# Reshaping an antibody interface with a Roseovarius DUF2314 protein

The starting design is an antibody Fv that sits across the strands and neighbouring loops and helices of its target, a DUF2314 domain-containing protein from Roseovarius. All structures and binding effects here are computed, not measured.

Target: MKPFSALLALTLLLAAPLRADENVTHFADTDPVMNAAIDQAQDTLPLFVRNAFDGDRLASPDALVKVAFEVGTDWVEVIWVEQLGKVGPNWIGRLANDPIYMDGLAYGDPVAFTTEQIYDWVYHIGDRAYGSYTTRVILEGLDTEARAQVRATLSDRPLPPGW

Starting design: VH: EVQLVQSGAEVKKPGSSVKVSCKASGGILSDFSFSWVRQAPGQGLEWMGAIKPEYGIINYAQKFQGRVTITADESTSTAYMELSSLRSEDTAVYYCARENQRGDRAAYWGQGTLVTVSS VL: NFMLTQPHSVSESPGKTVTISCTRSSGNDPLLFVQWYQQRPGSAPTTVIYENTKRPSGVPDRFSGSIDSSSNSASLTISGLKTEDEADYYCQSSDFNLVAAIFGGGTKLTVL

Modelled complex:
């Protein structure tokens, strides 16, 4: 197994919901720390596109975006999406996890979304995850062992060198 | 407010090429995605390809791969579609359509360019 | 490749409601973002619905779009039909594998 694939899988498992509803947020969520992280991910998303894509498709198999999908009135499910492509101004990809609340969808199913729905991105170089702005917030709420494991997978800086 | 103005109608012989232009006003070219769509007489709409000029991202419909070239010139705010090795079945109205990258992403269409391929 | 199948024609009286279907053929992948275009004779298309359900500015709210995942189809619904709605209507979606747009065959709407 490739080191970064194993680390990504571990990160996803360790970042799995802290509670049953972790992947579901109220539409009007007002957590300022999380909102600032989402804003940072949005501000740096053009750098992710320029470096992770070759033409209209993701060139790096180890890059993902975190997407908010509406699952009820004022509720979203936030889930990782891989195998990214761009069609016109919009995005396509495949769900990187089984959703909890998105009825009729499963791991690997194709989805479409807008840039505004993207809450985070991750890009792997070696054994380190770059970006992951929302993961850097979430890890502070983990117990000591889980927090240390997740932190060990993250780069010191969110942007790779030269981005 | 934003208009897409296409080049005028053309009459072409089989085996030649045509290059249609689509000039966008009221914005920066890099803010847009451009699509090319054609319509043969009495027929439906057929997607040919698209370009996102800021990133140089280009998609071509499989049917046109190898015959179509889509480009953009930021200095003139103009997108281009060139179709080579023309045949009589390429007779159609050729449309450009533009979509914003963010916000209101509805496609806005040019007036169309009639290309007639006949001997 | 997949196809988007539309009825060839539909008709209805002024003031009534019509629904135009757009069904993805072959495969089990869901429809990926559906647009709807109106084209009057001799004119360029105009967008009436984008991203499944959204209306561009200036499109009346009597135009609505919807998705039915169980039949893997999209619908354009036009309520309060007016004679000016008489046009050809095209759906358009995207193919995940080709990263490409696919158009439906078009539907001629007649308002009698």
């Amino acid at each position: 197994m490739k080191p970064f694939s194993a680390l990504l899988a571990l990160t996803l498992l360790l970042a799995a919901p802290l509670r049953a509803d972790e992947n579901v947020t109220h539409f009007a969520d007002t957590d300022p720390v999380m909102n600032a992280a989402i804003d940072q991910a949005q501000d740096t998303l053009p750098l992710f596109v320029r470096n992770a894509f070759d033409g209209d498709r993701l060139a790096s198999p180890d890059a993902l975006v975190k997407v908010a999908f509406e699952v009820g009135t004022d509720w979203v499910e936030v889930i990782w999406v891989e195998q990214l492509g761009k069609v016109g101004p919009n995005w396509i990809g495949r769900l990187a996890n089984d959703p909890i609340y998105m009825d009729g969808l499963a791991y690997g199913d194709p989805v479409a979304f807008t840039t505004e729905q993207i809450y985070d991105w991750v890009y792997h170089i070696g054994d380190r995850a770059y970006g992951s702005y929302t993961t850097r917030v979430i890890l502070e709420g983990l117990d000591t062992e889980a927090r240390a494991q997740v932190r060990a997978t993250l780069s010191d800086r969110p942007l790779p060198p030269g981005w | 407010e934003v208009q897409l103005v296409q080049s005028g109608a053309e009459v072409k012989k089989p085996g030649s090429s045509v290059k249609v232009s689509c000039k966008a006003s009221g914005g920066i070219l890099s803010d847009f995605s451009f699509s090319w769509v054609r319509q043969a007489p009495g027929q439906g709409l057929e997607w040919m390809g698209a370009i996102k000029p800021e990133y140089g991202i280009i998609n071509y419909a499989q049917k046109f791969q190898g015959r179509v070239t889509i480009t953009a010139d930021e200095s003139t705010s103009t997108a281009y579609m060139e179709l080579s090795s023309l045949r009589s079945e390429d007779t159609a109205v050729y449309y450009c359509a533009r979509e914003n990258q963010r916000g209101d992403r509805a496609a806005y269409w040019g007036q169309g360019t009639l290309v007639t391929v006949s001997s | 490749n997949f196809m988007l199948t539309q009825p060839h024609s539909v008709s209805e009286s002024p003031g009534k409601t019509v629904t135009i279907s757009c069904t993805r053929s072959s495969g089990n992948d869901p429809l990926l973002f559906v647009q709807w275009y109106q084209q009057r004779p001799g004119s360029a298309p105009t967008t009436v619905i984008y991203e499944n359900t959204k209306r561009p500015s200036g499109v009346p709210d009597r135009f609505s779009g919807s998705i039915d995942s169980s039949s893997n189809s999209a619908s354009l619904t036009i309520s309060g039909l007016k004679t000016e709605d008489e046009a050809d209507y095209y759906c358009q979606s995207s193919d995940f594998n080709l990263v490409a747009a696919i158009f439906g065959g078009g539907t001629k709407l007649t308002v009698l």

Numbering is sequential along each chain. Binder residues are marked VH or VL; unmarked residues are the target's.

VH Y55 rests against V49, VH I57 and VH N59 meet the loop around D56, and VH R105 forms a salt bridge with E116. VL L32, VL F33 and VL F96 cover a strand surface that includes I92, P110 and A112.

## Candidate 1

Does VH R105N with VL F33I/S94D disrupt association with the target?

Result: Yes, predicted association is severely disrupted, and the start remains the parent sequence.

No reliable pose emerges. The changes remove the arginine paired with E116 and the ring covering A112 and F113, and put an acid where serine met nonpolar V87. Any of these could be costly.

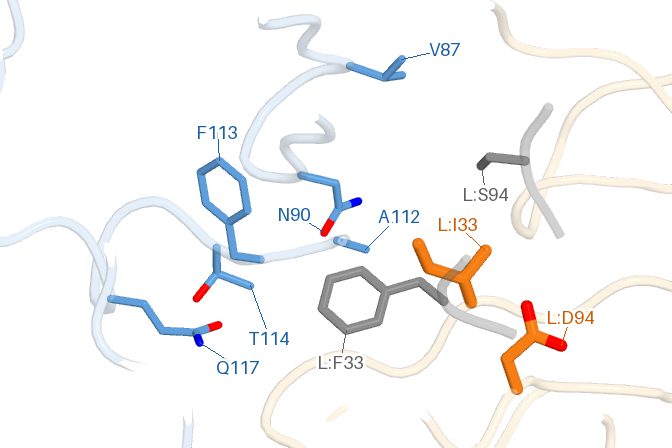
VL F33I/S94D near V87, A112 and F113, with old side chains gray, new ones orange and target residues blue. Throughout, dashed lines are the polar contacts of just the one model drawn; the text counts only contacts that most of the models share.

## Candidate 2

How does VH S33H/E99Y affect recognition of the target?

Result: Predicted recognition improves, and this becomes the parent sequence.

VH H33 hydrogen-bonds to the G88 backbone, where serine only made contact. VH Y99 meets P89 as glutamate did, and VH E54 gains a backbone hydrogen bond to R50. The added bonds may help, but neither change can be credited alone.

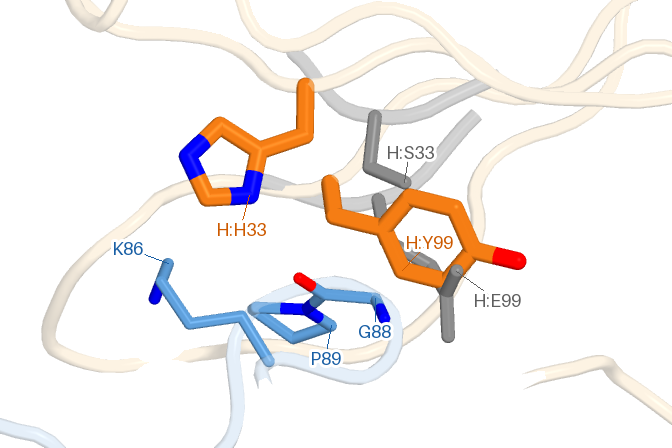
VH S33H/E99Y with K86, G88 and P89.

## Candidate 3

VH Y55A with VL F33Y/F96H: good idea or bad idea for binding?

Result: Bad idea; predicted binding drops steeply, so the parent sequence stays.

The Fv adopts another pose. VH A55 loses tyrosine's contacts with P46, V49 and K86, and VL H96 finds no stable partner where phenylalanine covered I92 and P110. VL Y33 shifts from around A112 onto that patch, bonding to the G93 backbone. Lost aromatic packing may underlie the move.

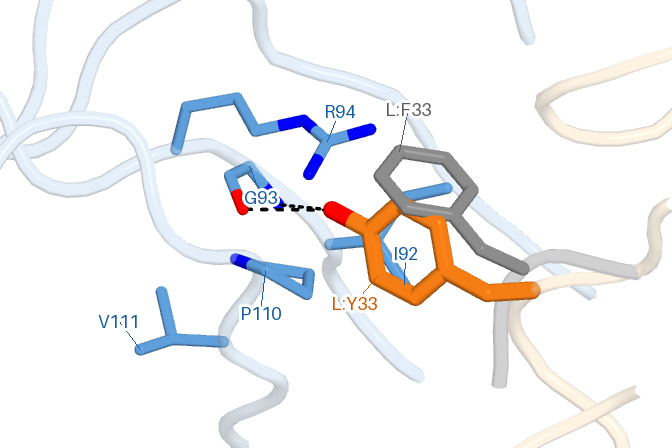
VL F33Y near I92, G93 and P110, with the old binder overlaid on the new pose.

## Candidate 4

Would VH Y55F with VL F96R be preferred over the parent sequence?

Result: No, the parent sequence is predicted to bind far better and is kept.

The pose changes again. VH F55 lies against D98, A106 and Y107, away from the V49 helix, while VL R96 holds no lasting contact. Arginine may be unwelcome beside I92 and positive R94, though the missing tyrosine hydroxyl could also matter.

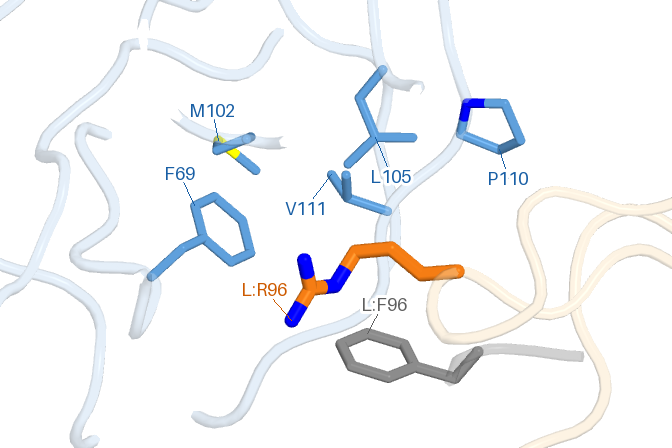
VL F96R with F69, M102 and L105, the old binder overlaid on the new pose.

## Candidate 5

If VH N59H and VL V99T were made, would binding suffer?

Result: Yes, modelled binding suffers greatly, and both changes are dropped.

In the parent sequence, VH N59 hydrogen-bonds to D56, and VL V99 nestles among D56, R57, K86 and I92. The candidate cannot be placed with confidence, so histidine's bulk and threonine's polarity are only possible causes.

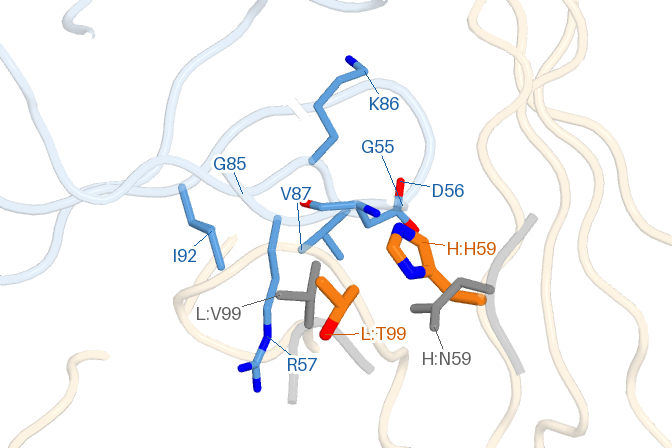
VH N59H and VL V99T near D56, K86 and I92, overlaid on the parent sequence's pose.

## Candidate 6

Does VH I57Y with VL V99T disrupt association?

Result: Yes, computed association is much weaker; the parent sequence stands.

A large ring replaces the isoleucine lying against G55 and D56, and again no dependable pose results. Sharing VL V99T with the previous candidate makes that added hydroxyl a suspect, but the change is not tested alone.

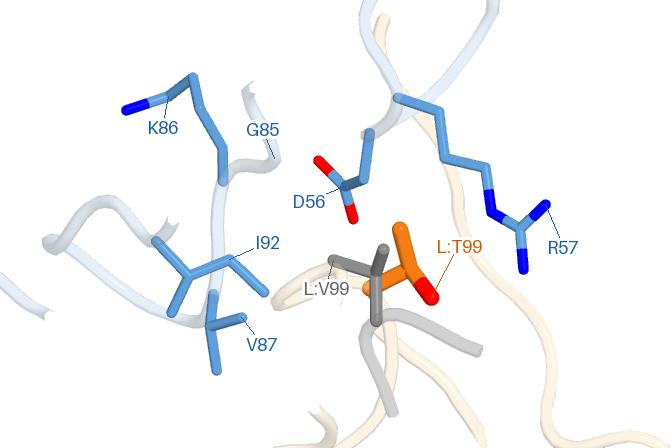
VL V99T near D56, R57 and I92, overlaid on the parent sequence's pose.

## Candidate 7

What does VH H33S/K52D with VL F96A do to recognition?

Result: Predicted recognition improves, and all three changes carry forward.

VH K52 paired with D56 but also lay against positive K86. VH D52 instead forms a salt bridge with K86, and VH N59 gains a bond to the K86 backbone. VH S33 returns to simple contact with G88, while VL A96 only grazes the patch phenylalanine covered. Better charge matching plausibly outweighs these losses, although the contributions cannot be separated.

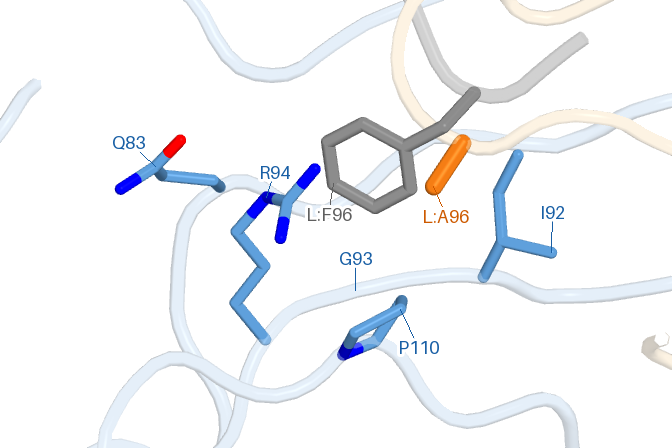
VL F96A with I92, R94 and P110.

## Candidate 8

Is VL L32I/F33N a good or bad idea for binding?

Result: Neither, really. Predicted binding holds steady, and the parent sequence stays.

VL I32 keeps V111 and A112 and adds I92 and P110. VL N33 retains N90 and A112 but lacks the ring's reach to F113 and T114. Gain and loss may cancel.

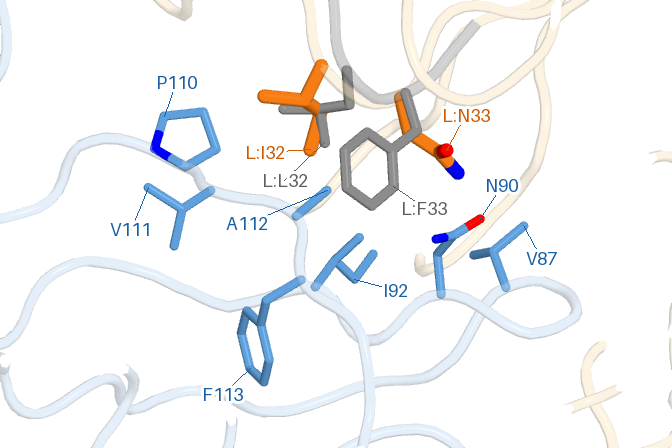
VL L32I/F33N with N90, I92, P110 and A112.

## Candidate 9

Would VH Y99F be preferred for engaging the target?

Result: No; neither version is predicted to bind better, so tyrosine remains.

Both rings rest on P89, suggesting that the hydroxyl adds little against this nonpolar loop residue.

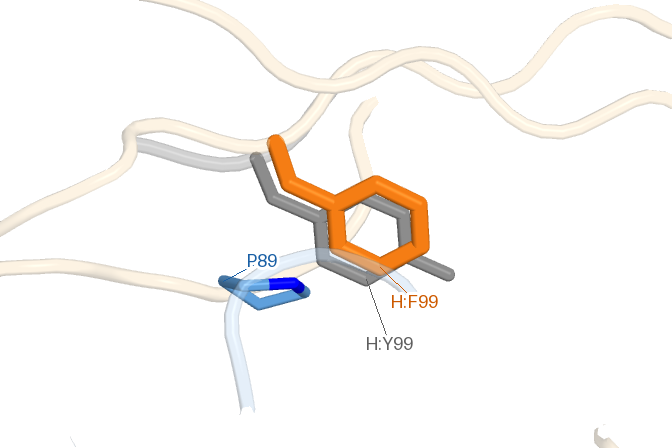
VH Y99F beside P89.

## Candidate 10

If VL S94L were made, would binding suffer?

Result: No, predicted binding improves, giving a new parent sequence.

Serine scarcely reached V87, whereas leucine lies against V87, N90 and I92. The longer nonpolar side chain probably fills space over this partly hydrophobic strand surface. Contacts also shift elsewhere: VH I57 picks up G55 and R57, while VH Q101 loses a hydrogen bond to K86.

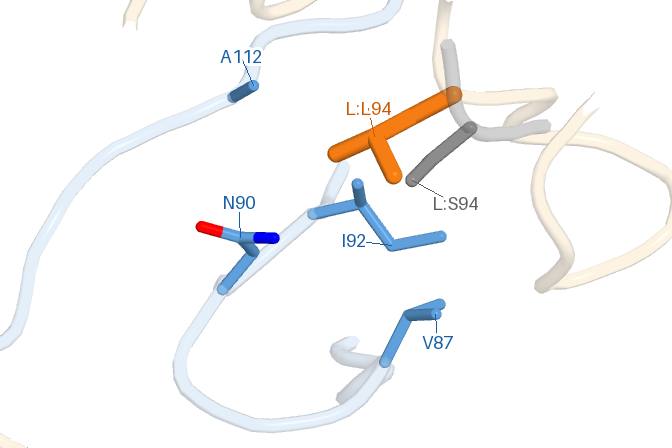
VL S94L with V87, N90 and I92.

## Candidate 11

Does VH Q101N disrupt association?

Result: No, modelled association is essentially unaffected; the change is not kept.

Both amides merely brush P89 and T115, so shortening this side chain apparently gives up little.

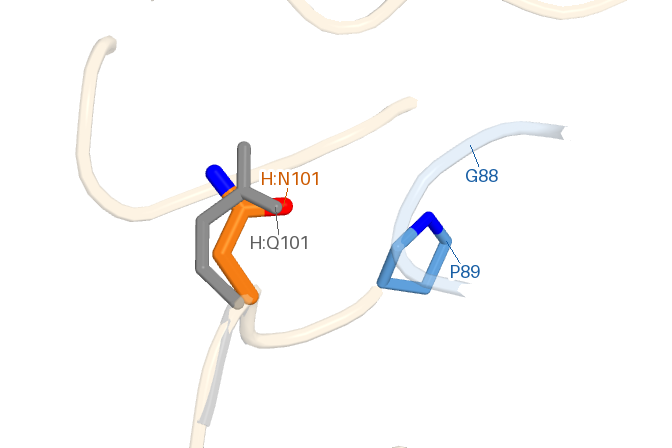
VH Q101N near G88 and P89.

## Candidate 12

What effect does VL V99I have on recognition?

Result: Predicted recognition looks much the same, and valine stays.

Isoleucine keeps R57 and L58 and trades I92 for G85. The site seems to accept either branched, nonpolar side chain.

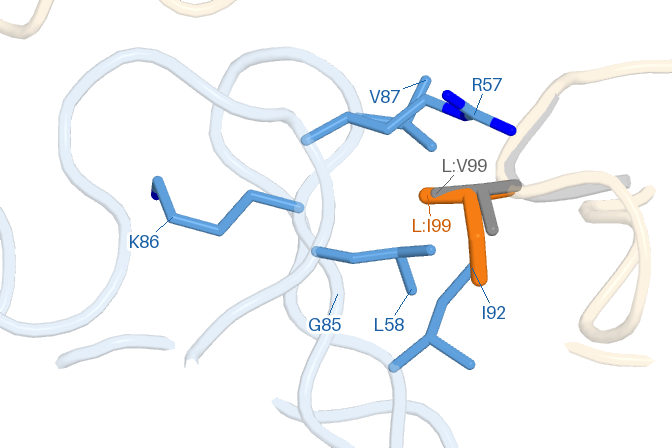
VL V99I with R57, L58, G85 and I92.

## Candidate 13

VH Y99E/Q101N with VL V99I: good idea or bad?

Result: Neither. Computed binding stays level, and the parent sequence is retained.

VH N101 remains peripheral, and VL I99 again swaps I92 for G85. VH E99 contacts P89 as tyrosine did, suggesting that a ring is dispensable there in this background.

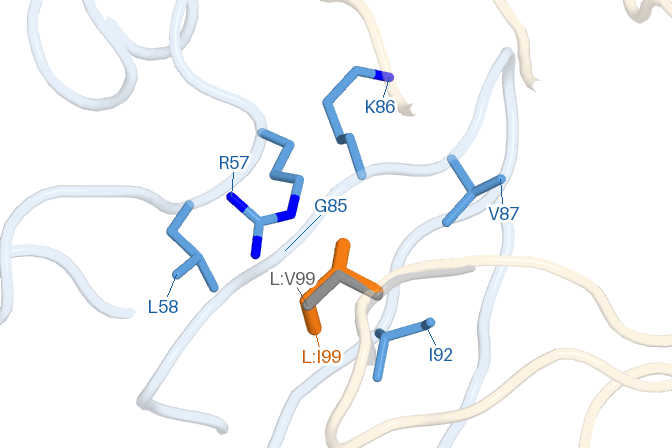
VL V99I among R57, L58, G85 and V87.

## Candidate 14

Would VH E54K/N59W be preferred over the parent sequence?

Result: No, the parent sequence is expected to bind better and stays.

VH K54 gives up glutamate's salt bridge with R50, making a backbone hydrogen bond to it and touching P46. VH W59 bonds to D56 but loses asparagine's contacts with R57, V87 and the K86 backbone. Like charges near R50, excess bulk, or both may explain the decline.

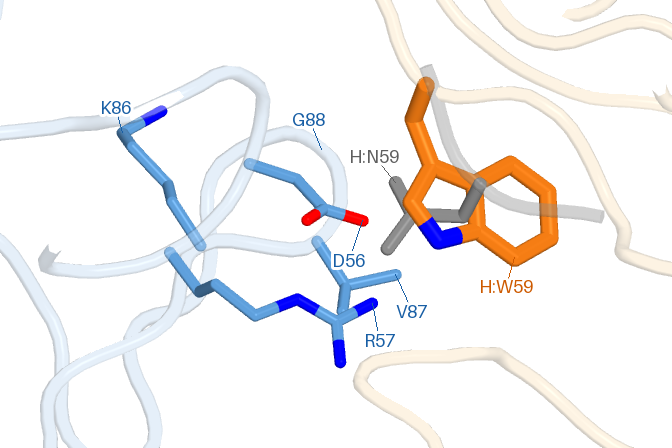
VH N59W with D56, R57, K86 and V87.

## Candidate 15

If VH I58P and VL L32I were made, would binding suffer?

Result: Yes, predicted binding suffers, and neither change is kept.

Direct contacts explain little: VH P58 skims R57 as isoleucine did, and VL I32 keeps P110, V111 and A112. Elsewhere, VH N59 leaves V87 and VH R102 loses its hydrogen bond to Q42. Proline may strain the neighbouring backbone, though its effect is not isolated.

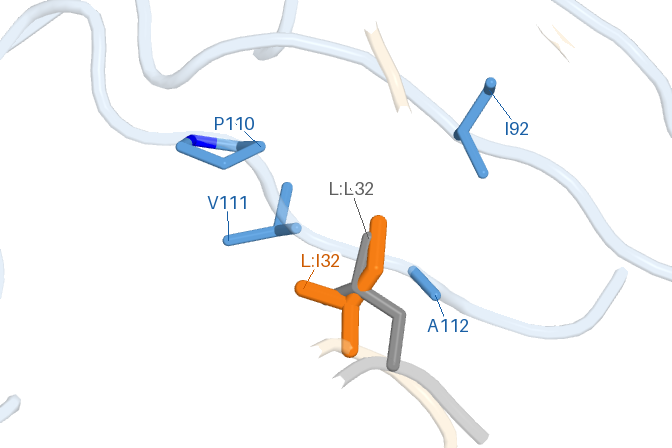
VL L32I with I92, P110, V111 and A112.

## What this target wants

Candidate 10 is the best overall, with a confidently modelled interface and far better predicted binding than the start. It carries VH K52D/E99Y and VL S94L/F96A.

Final design: VH: EVQLVQSGAEVKKPGSSVKVSCKASGGILSDFSFSWVRQAPGQGLEWMGAIDPEYGIINYAQKFQGRVTITADESTSTAYMELSSLRSEDTAVYYCARYNQRGDRAAYWGQGTLVTVSS VL: NFMLTQPHSVSESPGKTVTISCTRSSGNDPLLFVQWYQQRPGSAPTTVIYENTKRPSGVPDRFSGSIDSSSNSASLTISGLKTEDEADYYCQSLDANLVAAIFGGGTKLTVL

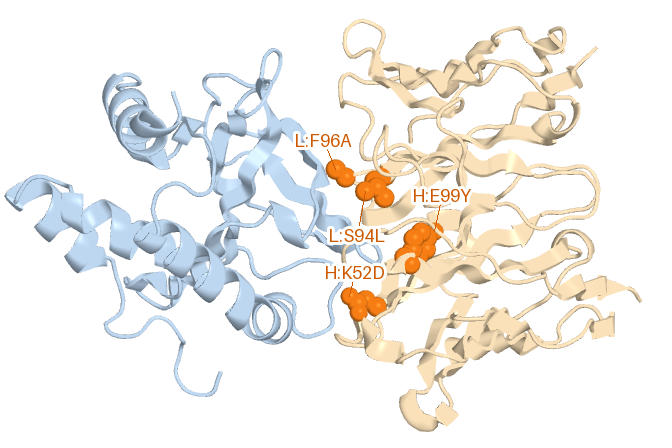
The final complex, with the target pale blue, the binder pale orange and side chains that differ from the start as orange spheres.

The predictions favor complementary charges: VH D52 facing K86, VH E54 facing R50 and VH R105 facing E116. They also favor keeping a tyrosine at VH 55 against the V49 helix, a branched nonpolar residue at VH 57 along the D56 loop, and a compact amide at VH 59 for the K86 backbone.

Over the strands, the clearest preference is for leucine over serine at VL 94, against V87 and I92. Nonpolar side chains also suit VL 32 and VL 99. Alanine suffices at VL 96, and VH 99 and VH 101 tolerate the alternatives tried.

The predictions argue against combinations that remove those salt bridges, replace VH Y55, put bulky rings or proline within VH 57–59, or make VL 94, VL 96 or VL 99 polar. These warnings rest largely on grouped changes, so each position's share remains uncertain.